# Reading an antibody interface with the S4 domain of pseudouridine synthase D

The target is the S4 RNA-binding domain of ribosomal large subunit pseudouridine synthase D from Escherichia coli.

Target sequence: QRLDQALAEMFPDYSRSRIKEWILDQRVLVNGKVCDKPKEKVLGGEQVAINAEIEEEARFEPQDIPLDIVYEDE

The binder is an antibody Fv, starting as: VH: EVQLVESGGGLVQPGRSLRLSCTASGFIFTNYFMSWVRQAPGKGLEWVAEIRTKSENYHTEYAESVKGRFTISRDDSKSIVYLQMNSLRTEDTALYYCTRVQRLLVAGQPGFTLTMDVWGKGTTVTVSS VL: DIQMTQSPSSVSASVGDRVTITCRASQSISSKLNWYQQKPGKAPKLLIYAASLLQSGVPSRFSGSGSGTDFTLTISSLQPEDFASYFCQQGLTPPLTFGGGTKVEME

Here is the predicted structure of the unmutated complex.
């Protein structure tokens, strides 16, 4: 199975194009190692983590959303 | 290949200032939060400061013990993290490590885990009369 | 701030022993707990993240468990290279506080 397909199943809250961006940006770890090829084959059972940008994940944390309105943060 | 190299440590008197640098290589620096962790001689690890990425407006956080005296900053064009340490005290004496921080989404777990997956060798700061 | 209490502060053990180290958070951190190993004169090294996941290159004799406030690092059969200090660290929210450390030393 392709890495990008497997990630879409594991992280259903995120679009396939967003997942592909994360893979290409070297943000995806498979068994602790960066994998940057969306079509790379995975067997299943691998540990997968994503070094995610804050804007995509703010709704899962109790903290304020970090997206700043430009005129207030300058 | 992935490296963090700290520099700028030394011996200084209380009340003086010192600036530490951490040069990063072998990875996409702009993807990672960066932090400083210190270890006093014979003691445990104490988290000091963190700086986030450009997409998060370079947000910073500090341990209460250094807030108002230390400033973390980064230069993404040079892949360098700095720690400006003002009004140094003897209790600031420590080995200072630069760390790379991931904010991980992990499959099957809600939310994020902040981890320090790469550490430098550290640079020694001694604050003594 | 989330305080991390680690016990024991030291363990005397022999090669082949099972070693268990515990870490308690002052409030729930879900599974956002990391473990680091530090050998004398060296920088810390990440062993386990998110309570139970092994960092790449970490031997399978290391395992982590727990969630909420109570966490455990286990070394199933101590090897000579495992004599070191071990630190837990909460990864939920800054300040990213560490436990006080556990020194595992040769009996």
């Amino acid at each position: 199975q392709r890495l990008d397909q497997a990630l879409a199943e594991m992280f259903p809250d995120y679009s396939r194009s967003r997942i592909k961006e994360w893979i290409l940006d070297q943000r995806v770890l498979v068994n602790g190692k960066v994998c940057d090829k969306p079509k790379e084959k995975v067997l299943g059972g691998e540990q997968v983590a994503i070094n995610a940008e804050i804007e995509e994940e703010a709704r899962f944390e109790p903290q304020d959303i970090p997206l700043d309105i430009v005129y207030e943060d300058e | 290949e992935v490296q963090l190299v700290e520099s700028g440590g030394g011996l200084v008197q209380p009340g003086r200032s010192l600036r530490l640098s951490c040069t990063a290589s072998g990875f996409i620096f702009t993807n990672y939060f960066m932090s400083w962790v210190r270890q006093a001689p014979g003691k445990g690890l104490e988290w000091v400061a963190e700086i986030r990425t450009k997409s998060e407006n370079y947000h910073t956080e500090y341990a209460e013990s250094v807030k108002g005296r230390f400033t973390i900053s980064r230069d993404d064009s040079k892949s360098i993290v700095y720690l400006q340490m003002n009004s140094l005290r003897t209790e600031d004496t420590a080995l200072y490590y630069c760390t790379r921080v991931q904010r991980l989404l992990v499959a099957g777990q809600p939310g994020f885990t902040l981890t320090m997956d790469v550490w430098g060798k550290g640079t020694t700061v001694t604050v003594s009369s | 701030d989330i305080q991390m209490t680690q016990s024991p502060s030291s363990v005397s053990a022999s090669v082949g022993d099972r070693v268990t180290i515990t870490c308690r958070a002052s409030q729930s951190i879900s599974s956002k707990l990391n473990w680091y190993q530090q050998k004398p004169g060296k920088a810390p090294k990440l062993l386990i993240y998110a309570a139970s996941l092994l960092q790449s290159g970490v031997p399978s004799r290391f395992s982590g468990s727990g969630s909420g406030t109570d966490f455990t690092l286990t070394i199933s059969s101590l090897q000579p290279e495992d004599f070191a200090s071990y630190f837990c660290q909460q990864g939920l929210t800054p300040p990213l506080t560490f436990g006080g450390g556990t020194k595992v030393e040769m009996e």

The site combines a hydrophobic patch (Met10, Phe11, Tyr14, Trp22), a strand from Val48 to Asn51, and a largely acidic stretch from Ala52 to Glu57 that includes nonpolar Ile54. Initially, CDR-H3 lies along the strand and against the patch, while CDR-H1 meets Asp25, Gln26 and Arg27.

Binder residues are marked HC (heavy chain) or LC (light chain), and unmarked residues are the target's. Numbering is sequential along each chain. Each variant is compared with the parent, the best design so far. All structures and binding effects here are computed predictions, not measurements.

## The light-chain edge and the acidic stretch

Q: Is this binder improved by LC L53N + LC P94L?

A: It appears so, slightly, in the prediction. LC Leu53 rests against Gln47, whereas the polar LC Asn53 only grazes it. LC position 94 has no lasting contact before or after. The binder shifts and HC Asn31 gains a backbone hydrogen bond to Arg27, so the benefit may be indirect. This variant becomes the parent.

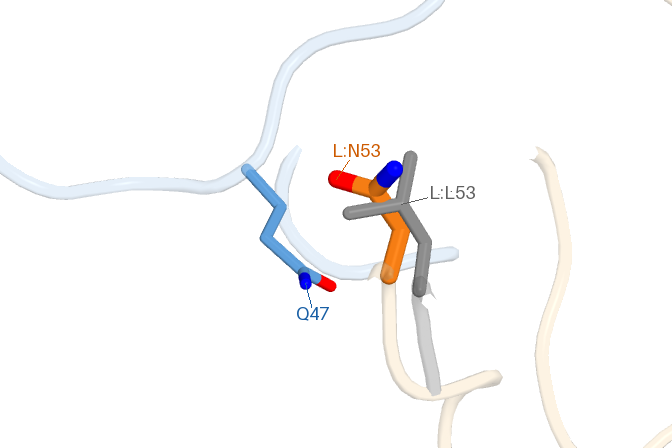
LC L53N beside Gln47, with the old side chain gray, the new one orange and target residues blue. Throughout, dashed lines are the polar contacts of just the one model drawn; a bond that most other predictions lack is treated as absent in the text.

Q: Say we engineer in HC F33Y + HC T53L + HC R103F + HC L114F. Gain, loss, or no real change in binding?

A: A slight predicted gain. HC Phe103 keeps the arginine's backbone hydrogen bonds to Asn51 and Ala52 and lays its ring against Ala52, Glu53, Ile54 and Glu57. The other positions come into contact: HC Tyr33 touches Ile54 and hydrogen-bonds to its backbone, HC Phe114 also meets Ile54, and HC Leu53 meets Glu53. Covering the nonpolar parts of this stretch plausibly helps, although the binder shifts and HC Asn31 loses Arg27. All four swaps carry forward.

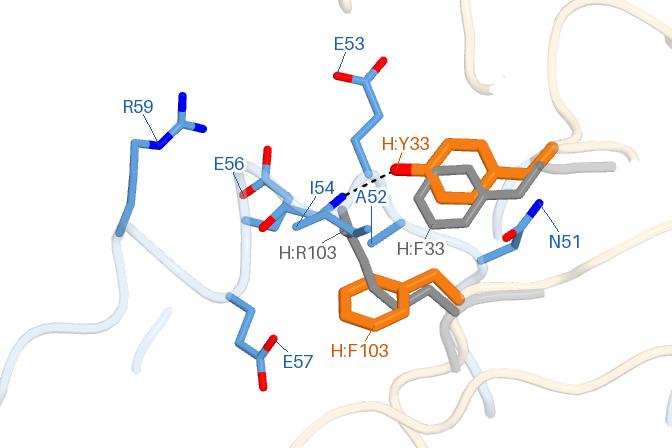
HC R103F and HC F33Y with Asn51, Ala52, Glu53, Ile54 and Glu57.

## CDR-H1 and the flanks of CDR-H3

Q: What do you predict HC I28Q + HC Y33H + HC Q102T does to target engagement?

A: Probably no change. HC Gln28 replaces packing against Gln26 with a hydrogen bond, HC His33 still touches Ile54 but loses the bond to its backbone, and HC Thr102 stays against Asn51. New contacts with Asp64 and Ile65 may offset the losses. The parent stays.

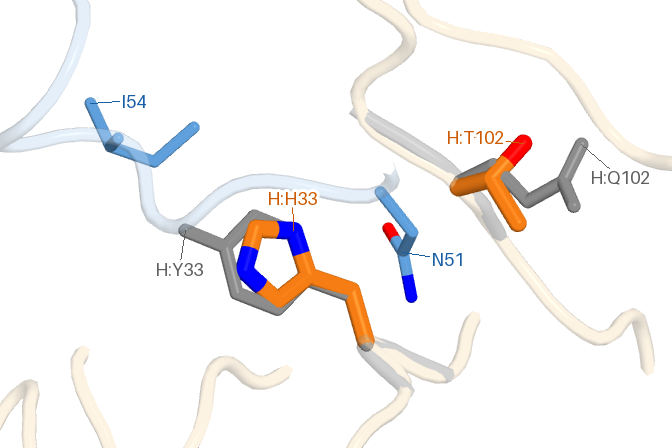
HC Y33H and HC Q102T near Asn51 and Ile54, with the old binder overlaid on the new pose.

Q: Could you say whether the binder attaches better after HC I28S + HC Y32L + HC Y33L + HC F112M?

A: No, it is predicted to attach far less well. The short HC Ser28 loses Gln26, HC Leu32 hardly reaches Asn51, and HC Leu33 has no hydroxyl to offer the Ile54 backbone. HC Met112 keeps the phenylalanine's partners, Ala52, Glu56 and Glu57. HC Asn31 also loses its bonds to Asp25 and Asn51, suggesting a loosened CDR-H1. No swap is kept.

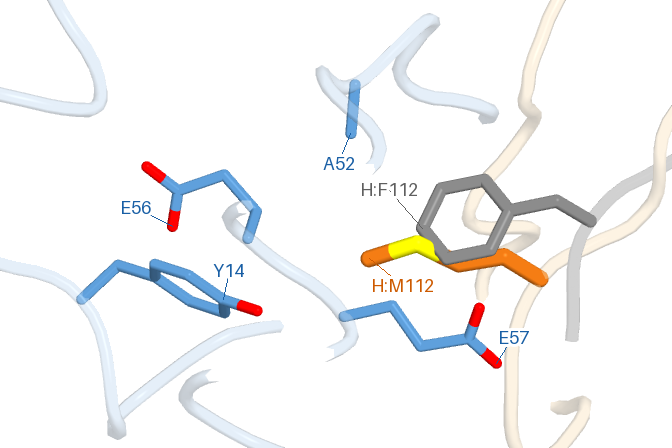
HC F112M with Tyr14, Ala52, Glu56 and Glu57.

Q: How does binding shift, if at all, with HC Y32T + HC R52Y + HC V106H + HC F112R?

A: Predicted binding shifts sharply downward. In the parent, HC Tyr32 meets Asn51, HC Arg52 meets Ile54, HC Val106 skims Phe11 and the strand, and HC Phe112 covers part of the acidic stretch. The variant cannot be placed reliably on the target, so contacts cannot show which swap matters. The parent remains.

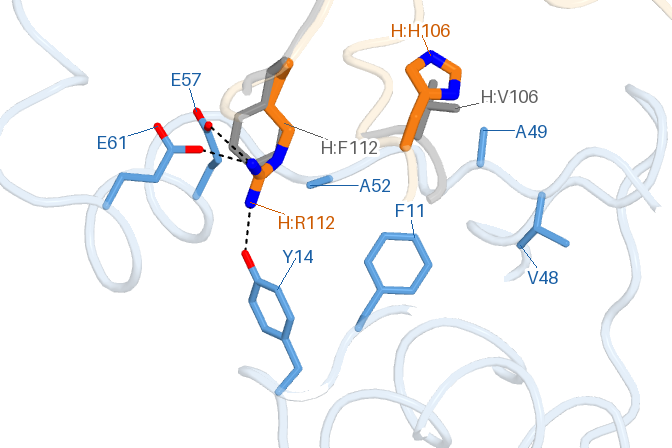
HC F112R and HC V106H near Phe11, Val48, Ala52 and Glu57, with the old binder overlaid on the new pose.

## The centre of CDR-H3 and neighbouring CDR-H2

Q: Is the binder improved by HC Y33N + HC F103M + HC L105M + LC N53Y?

A: It appears not; predicted binding worsens. HC Asn33 loses Ile54, and HC Met103 keeps the backbone bonds without the ring's packing. HC Met105 adds Trp22 and Ala52 to the leucine's contacts, and LC Tyr53 settles against Gln47. These additions apparently fail to make up for the lost aromatic contacts. The variant is dropped.

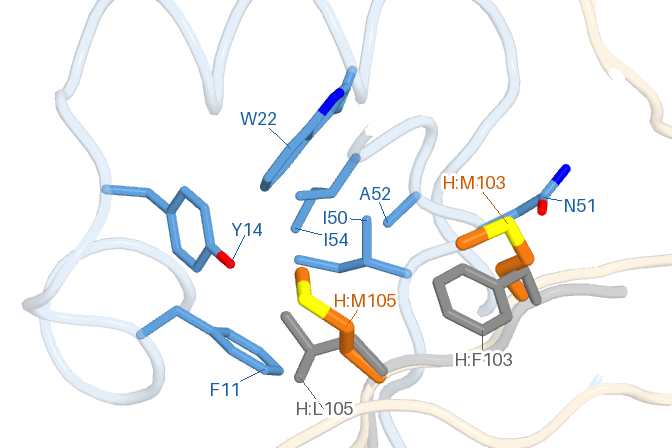
HC L105M and HC F103M with Phe11, Tyr14, Trp22, Ile50 and Ala52.

Q: Say we introduce HC S55I + HC Q102P + LC L54Q. Gain, loss, or no real change?

A: A predicted loss. HC Ile55 trades the serine's hydrogen bond to Glu53 for packing that extends to Glu55, Arg59 and Gln63. HC Pro102 still meets Asn51, and LC Gln54 gains a backbone bond to Gln47. However, the binder moves and HC Tyr33 leaves Ile54, which may cost more than the new contacts repay. The parent stays.

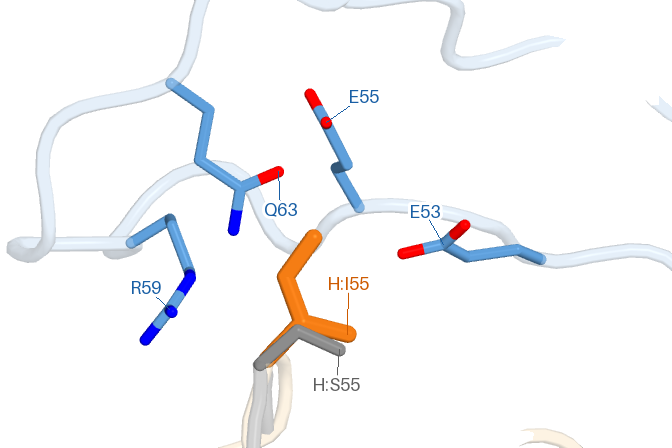
HC S55I near Glu53, Glu55, Arg59 and Gln63, with the old binder overlaid on the new pose.

Q: What consequence do you predict for engagement from HC N31W + HC Y32N + HC L53N + HC F103Y?

A: Probably weaker engagement. HC Trp31 leans on Asp25 but gives up the asparagine's bonds to Asp25 and Asn51, and HC Asn32 scarcely reaches Asn51. HC Asn53 exchanges packing for a hydrogen bond to Glu53. HC Tyr103 bonds to Glu57 but no longer covers Ala52 and Glu53. Such polar bonds compete with water and may be poor substitutes for packing. Nothing carries forward.

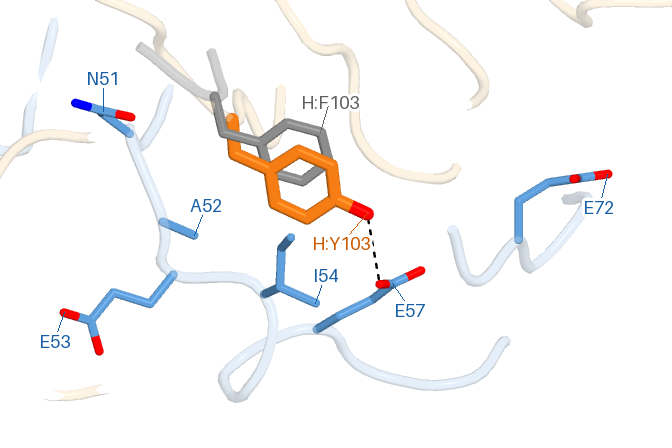
HC F103Y with Asn51, Ala52, Glu53, Ile54 and Glu57.

Q: Does the binder attach better after HC E56Y + HC F103R + HC A107N?

A: No, it is modelled as attaching less well. HC Tyr56 removes a negative charge near Glu53, HC Arg103 forms a salt bridge with Glu57, and HC Asn107 adds a bond to the Val48 backbone. Yet the ring's packing disappears, the binder shifts, and HC Tyr33 loses Ile54. Matching charges seems to matter less here than covering the surface. The parent is retained.

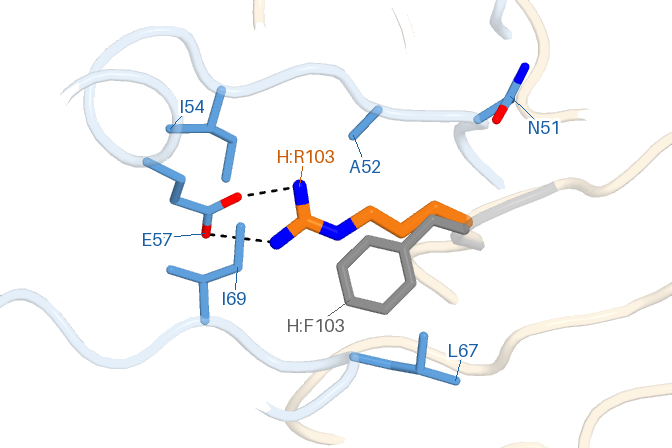
HC F103R near Asn51, Ala52, Ile54 and Glu57, with the old binder overlaid on the new pose.

Q: Can you tell how binding shifts, if at all, with HC F103R + LC L96Q?

A: It is predicted to shift far downward. The ring spanning Ala52 to Glu57 is removed, while LC Leu96 has no steady target contact to lose. No dependable complex emerges. The starting design docks with HC Arg103, so that residue alone is an incomplete explanation, and the LC swap may act indirectly. Neither swap is kept.

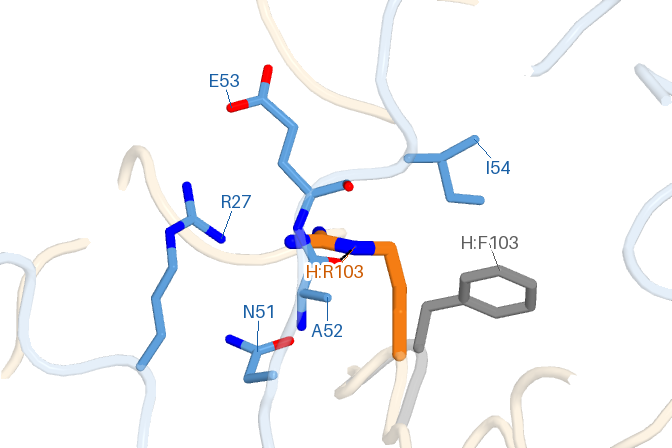
HC F103R near Arg27, Asn51, Ala52 and Ile54, with the old binder overlaid on the new pose.

## Along the target strand and its borders

Q: Is the binder improved by HC T30S + HC Q102M + HC V106I?

A: It appears so; predicted binding strengthens. HC Met102 keeps the glutamine's contact with Asn51 and also reaches Leu29, a natural partner for a flexible nonpolar side chain. HC Ser30 makes no lasting contact, and HC Ile106 only brushes Phe11, Val48 and Ala49, both like their predecessors. The methionine is the likeliest contributor, though no variant isolates it. All three swaps enter the new parent.

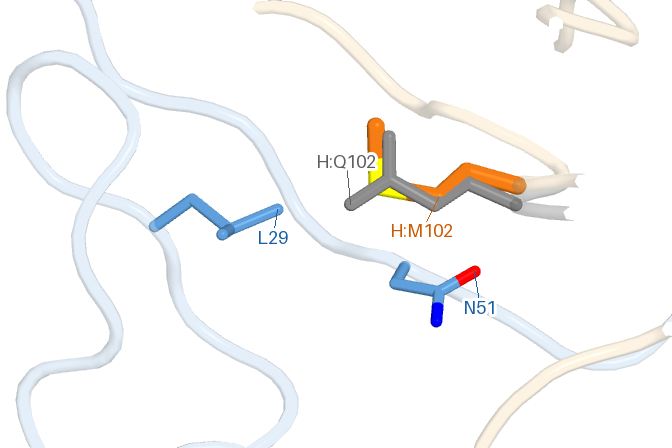
HC Q102M with Leu29 and Asn51.

Q: Say we build in HC Y32F + HC Y33P + HC A107G + HC F112W. Gain, loss, or no real change?

A: A large predicted loss. HC Pro33 loses Ile54. HC Gly107 lacks the methyl group that sits against Met10 and Phe11, and its backbone bond to Val48 goes too. The bulkier HC Trp112 leaves Ala52 and Glu56 and reaches Glu61. Closer contact between HC Phe32 and Asn51 seems too little compensation. The parent stays.

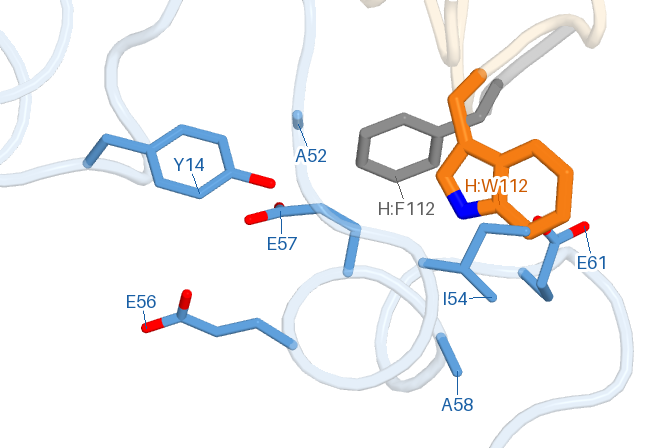
HC F112W with Ala52, Glu56, Glu57 and Glu61.

Q: What do you predict for engagement after HC Y33F + HC L53T + HC M102L + HC F103R?

A: Probably much weaker engagement. HC Phe33 has no steady hold on Ile54, HC Leu102 misses Leu29, and HC Arg103 adds a bond to the Ala52 backbone but loses the ring's packing. HC Thr53 gains a hydrogen bond to Glu53. The binder moves, and reduced nonpolar contact plausibly contributes to the decline. The variant is set aside.

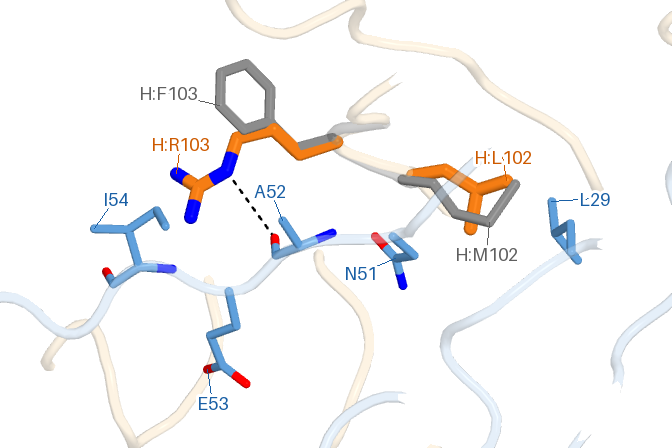
HC F103R and HC M102L near Leu29, Asn51, Ala52 and Ile54, with the old binder overlaid on the new pose.

## CDR-H3 between the hydrophobic patch and the acidic helix

Q: Could you say whether attachment improves with HC Y32T + HC F103V + HC A107M + HC F112R?

A: No, the binder is expected to attach less well. HC Thr32 remains marginal at Asn51, and the smaller HC Val103 packs only against Ile54. HC Met107 still meets Met10 and Phe11 but loses the backbone bond to Val48. HC Arg112 replaces aromatic packing with a bond to the Glu53 backbone. Together these suggest a poorer fit for CDR-H3. The parent remains.

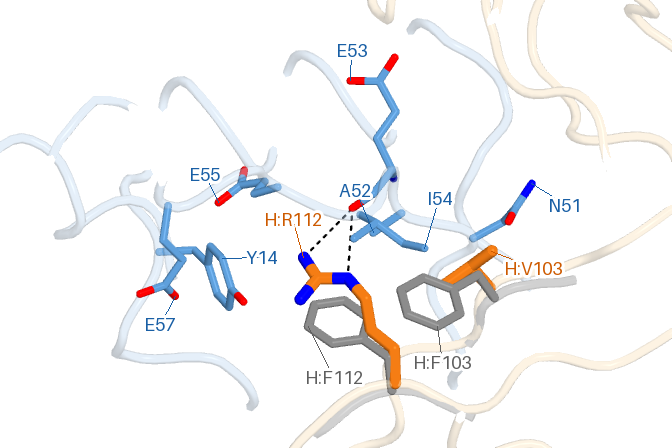
HC F103V and HC F112R with Ala52, Glu53, Ile54 and Glu57.

Q: How does binding shift, if at all, with HC A107F + HC F112R?

A: Computed binding shifts steeply downward. HC Phe107 preserves the alanine's contacts, while HC Arg112 bonds to the Ala52 and Glu53 backbones instead of covering Ala52, Glu56 and Glu57. HC Phe103 also stops packing against Ala52. Lost coverage there may be responsible, but the extra bulk at HC position 107 cannot be excluded. Neither swap is kept.

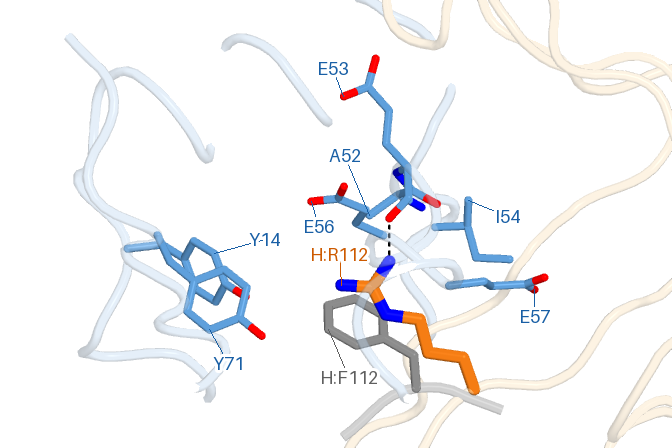
HC F112R with Ala52, Glu53, Glu56 and Glu57.

Q: Is the binder improved by HC Y32F + HC F103R + HC L104I + HC F112R?

A: It appears not; predicted binding worsens greatly. HC Phe32 only grazes Asn51, and HC Ile104 meets Ala49 instead of Asn51. Both arginines make hydrogen bonds and some packing, and HC Arg112 forms a salt bridge with Glu57. However, HC Arg103 lies near Arg27 and HC Arg112 near Arg18. That repulsion, with the lost bond from HC Tyr33 to Ile54, may outweigh the gains. The parent stays.

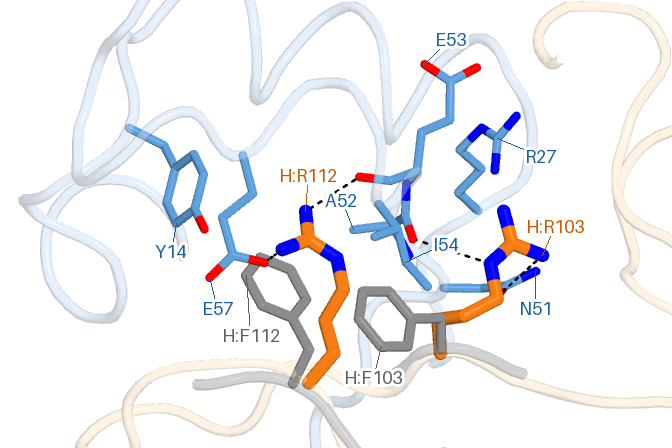
HC F103R and HC F112R with Arg27, Asn51, Ala52, Ile54 and Glu57.

Q: Say we make HC E56Y + HC I106S + HC F112W. Gain, loss, or no real change?

A: A large predicted loss. The swaps remove a like charge beside Glu53, put a small polar residue where isoleucine skims Phe11, and enlarge the ring that covers Ala52. The variant's position on the target is too uncertain for contacts to explain the result, and it is dropped.

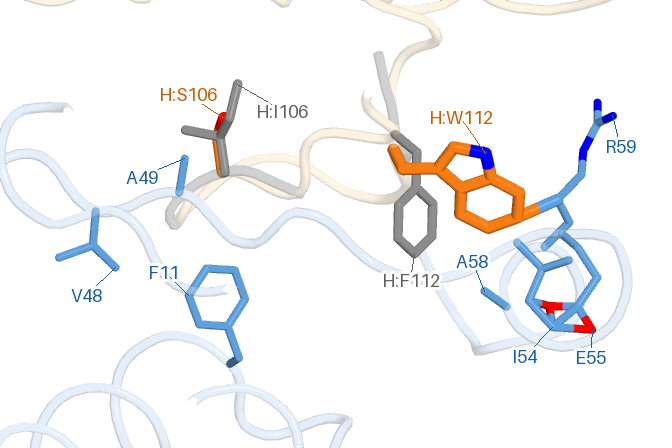
HC F112W and HC I106S near Phe11, Val48, Ala49 and Ile54, with the old binder overlaid on the new pose.

## What this target wants

The best design carries HC T30S + HC F33Y + HC T53L + HC Q102M + HC R103F + HC V106I + HC L114F + LC L53N + LC P94L. It is predicted to bind far better than the start, with moderate confidence in the modelled interface.

Final sequence: VH: EVQLVESGGGLVQPGRSLRLSCTASGFIFSNYYMSWVRQAPGKGLEWVAEIRLKSENYHTEYAESVKGRFTISRDDSKSIVYLQMNSLRTEDTALYYCTRVMFLLIAGQPGFTFTMDVWGKGTTVTVSS VL: DIQMTQSPSSVSASVGDRVTITCRASQSISSKLNWYQQKPGKAPKLLIYAASNLQSGVPSRFSGSGSGTDFTLTISSLQPEDFASYFCQQGLTLPLTFGGGTKVEME

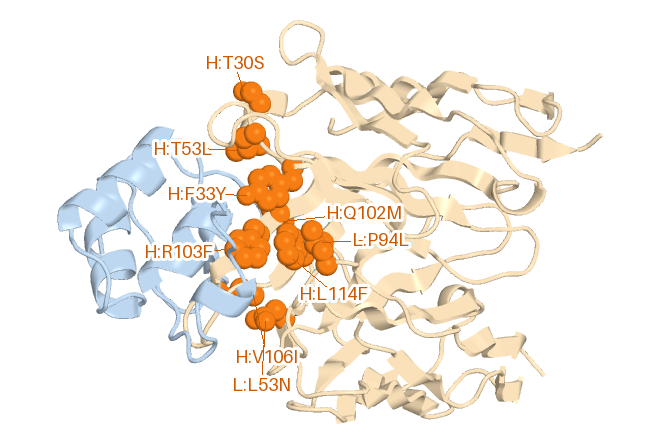
The whole final complex, with the target pale blue, the binder pale orange and side chains that differ from the start as orange spheres.

The predictions favor a CDR-H3 whose backbone pairs with Ala52, Ile50 and Val48 through HC Phe103, HC Leu105 and HC Ala107. Nonpolar side chains complete the fit: HC Leu105 against Phe11 and Tyr14, small HC Ala107 against Met10 and Phe11, and HC Met102 reaching Leu29.

Over the acidic stretch they favor aromatic rings, with HC Phe103 and HC Phe112 covering Ala52 and Glu57, and HC Tyr33 and HC Phe114 meeting Ile54. HC Asn31 supplies polar links to Asp25 and Asn51, while the LC stays peripheral.

The predictions disfavor arginine at HC position 103 or 112 despite the nearby glutamates, tryptophan or methionine at HC position 112, and new outlying contacts gained at the expense of Ile54. Variants replacing HC Tyr32 or HC Ala107 also consistently fare worse. Because every variant combines swaps, these preferences are inferences from recurring patterns.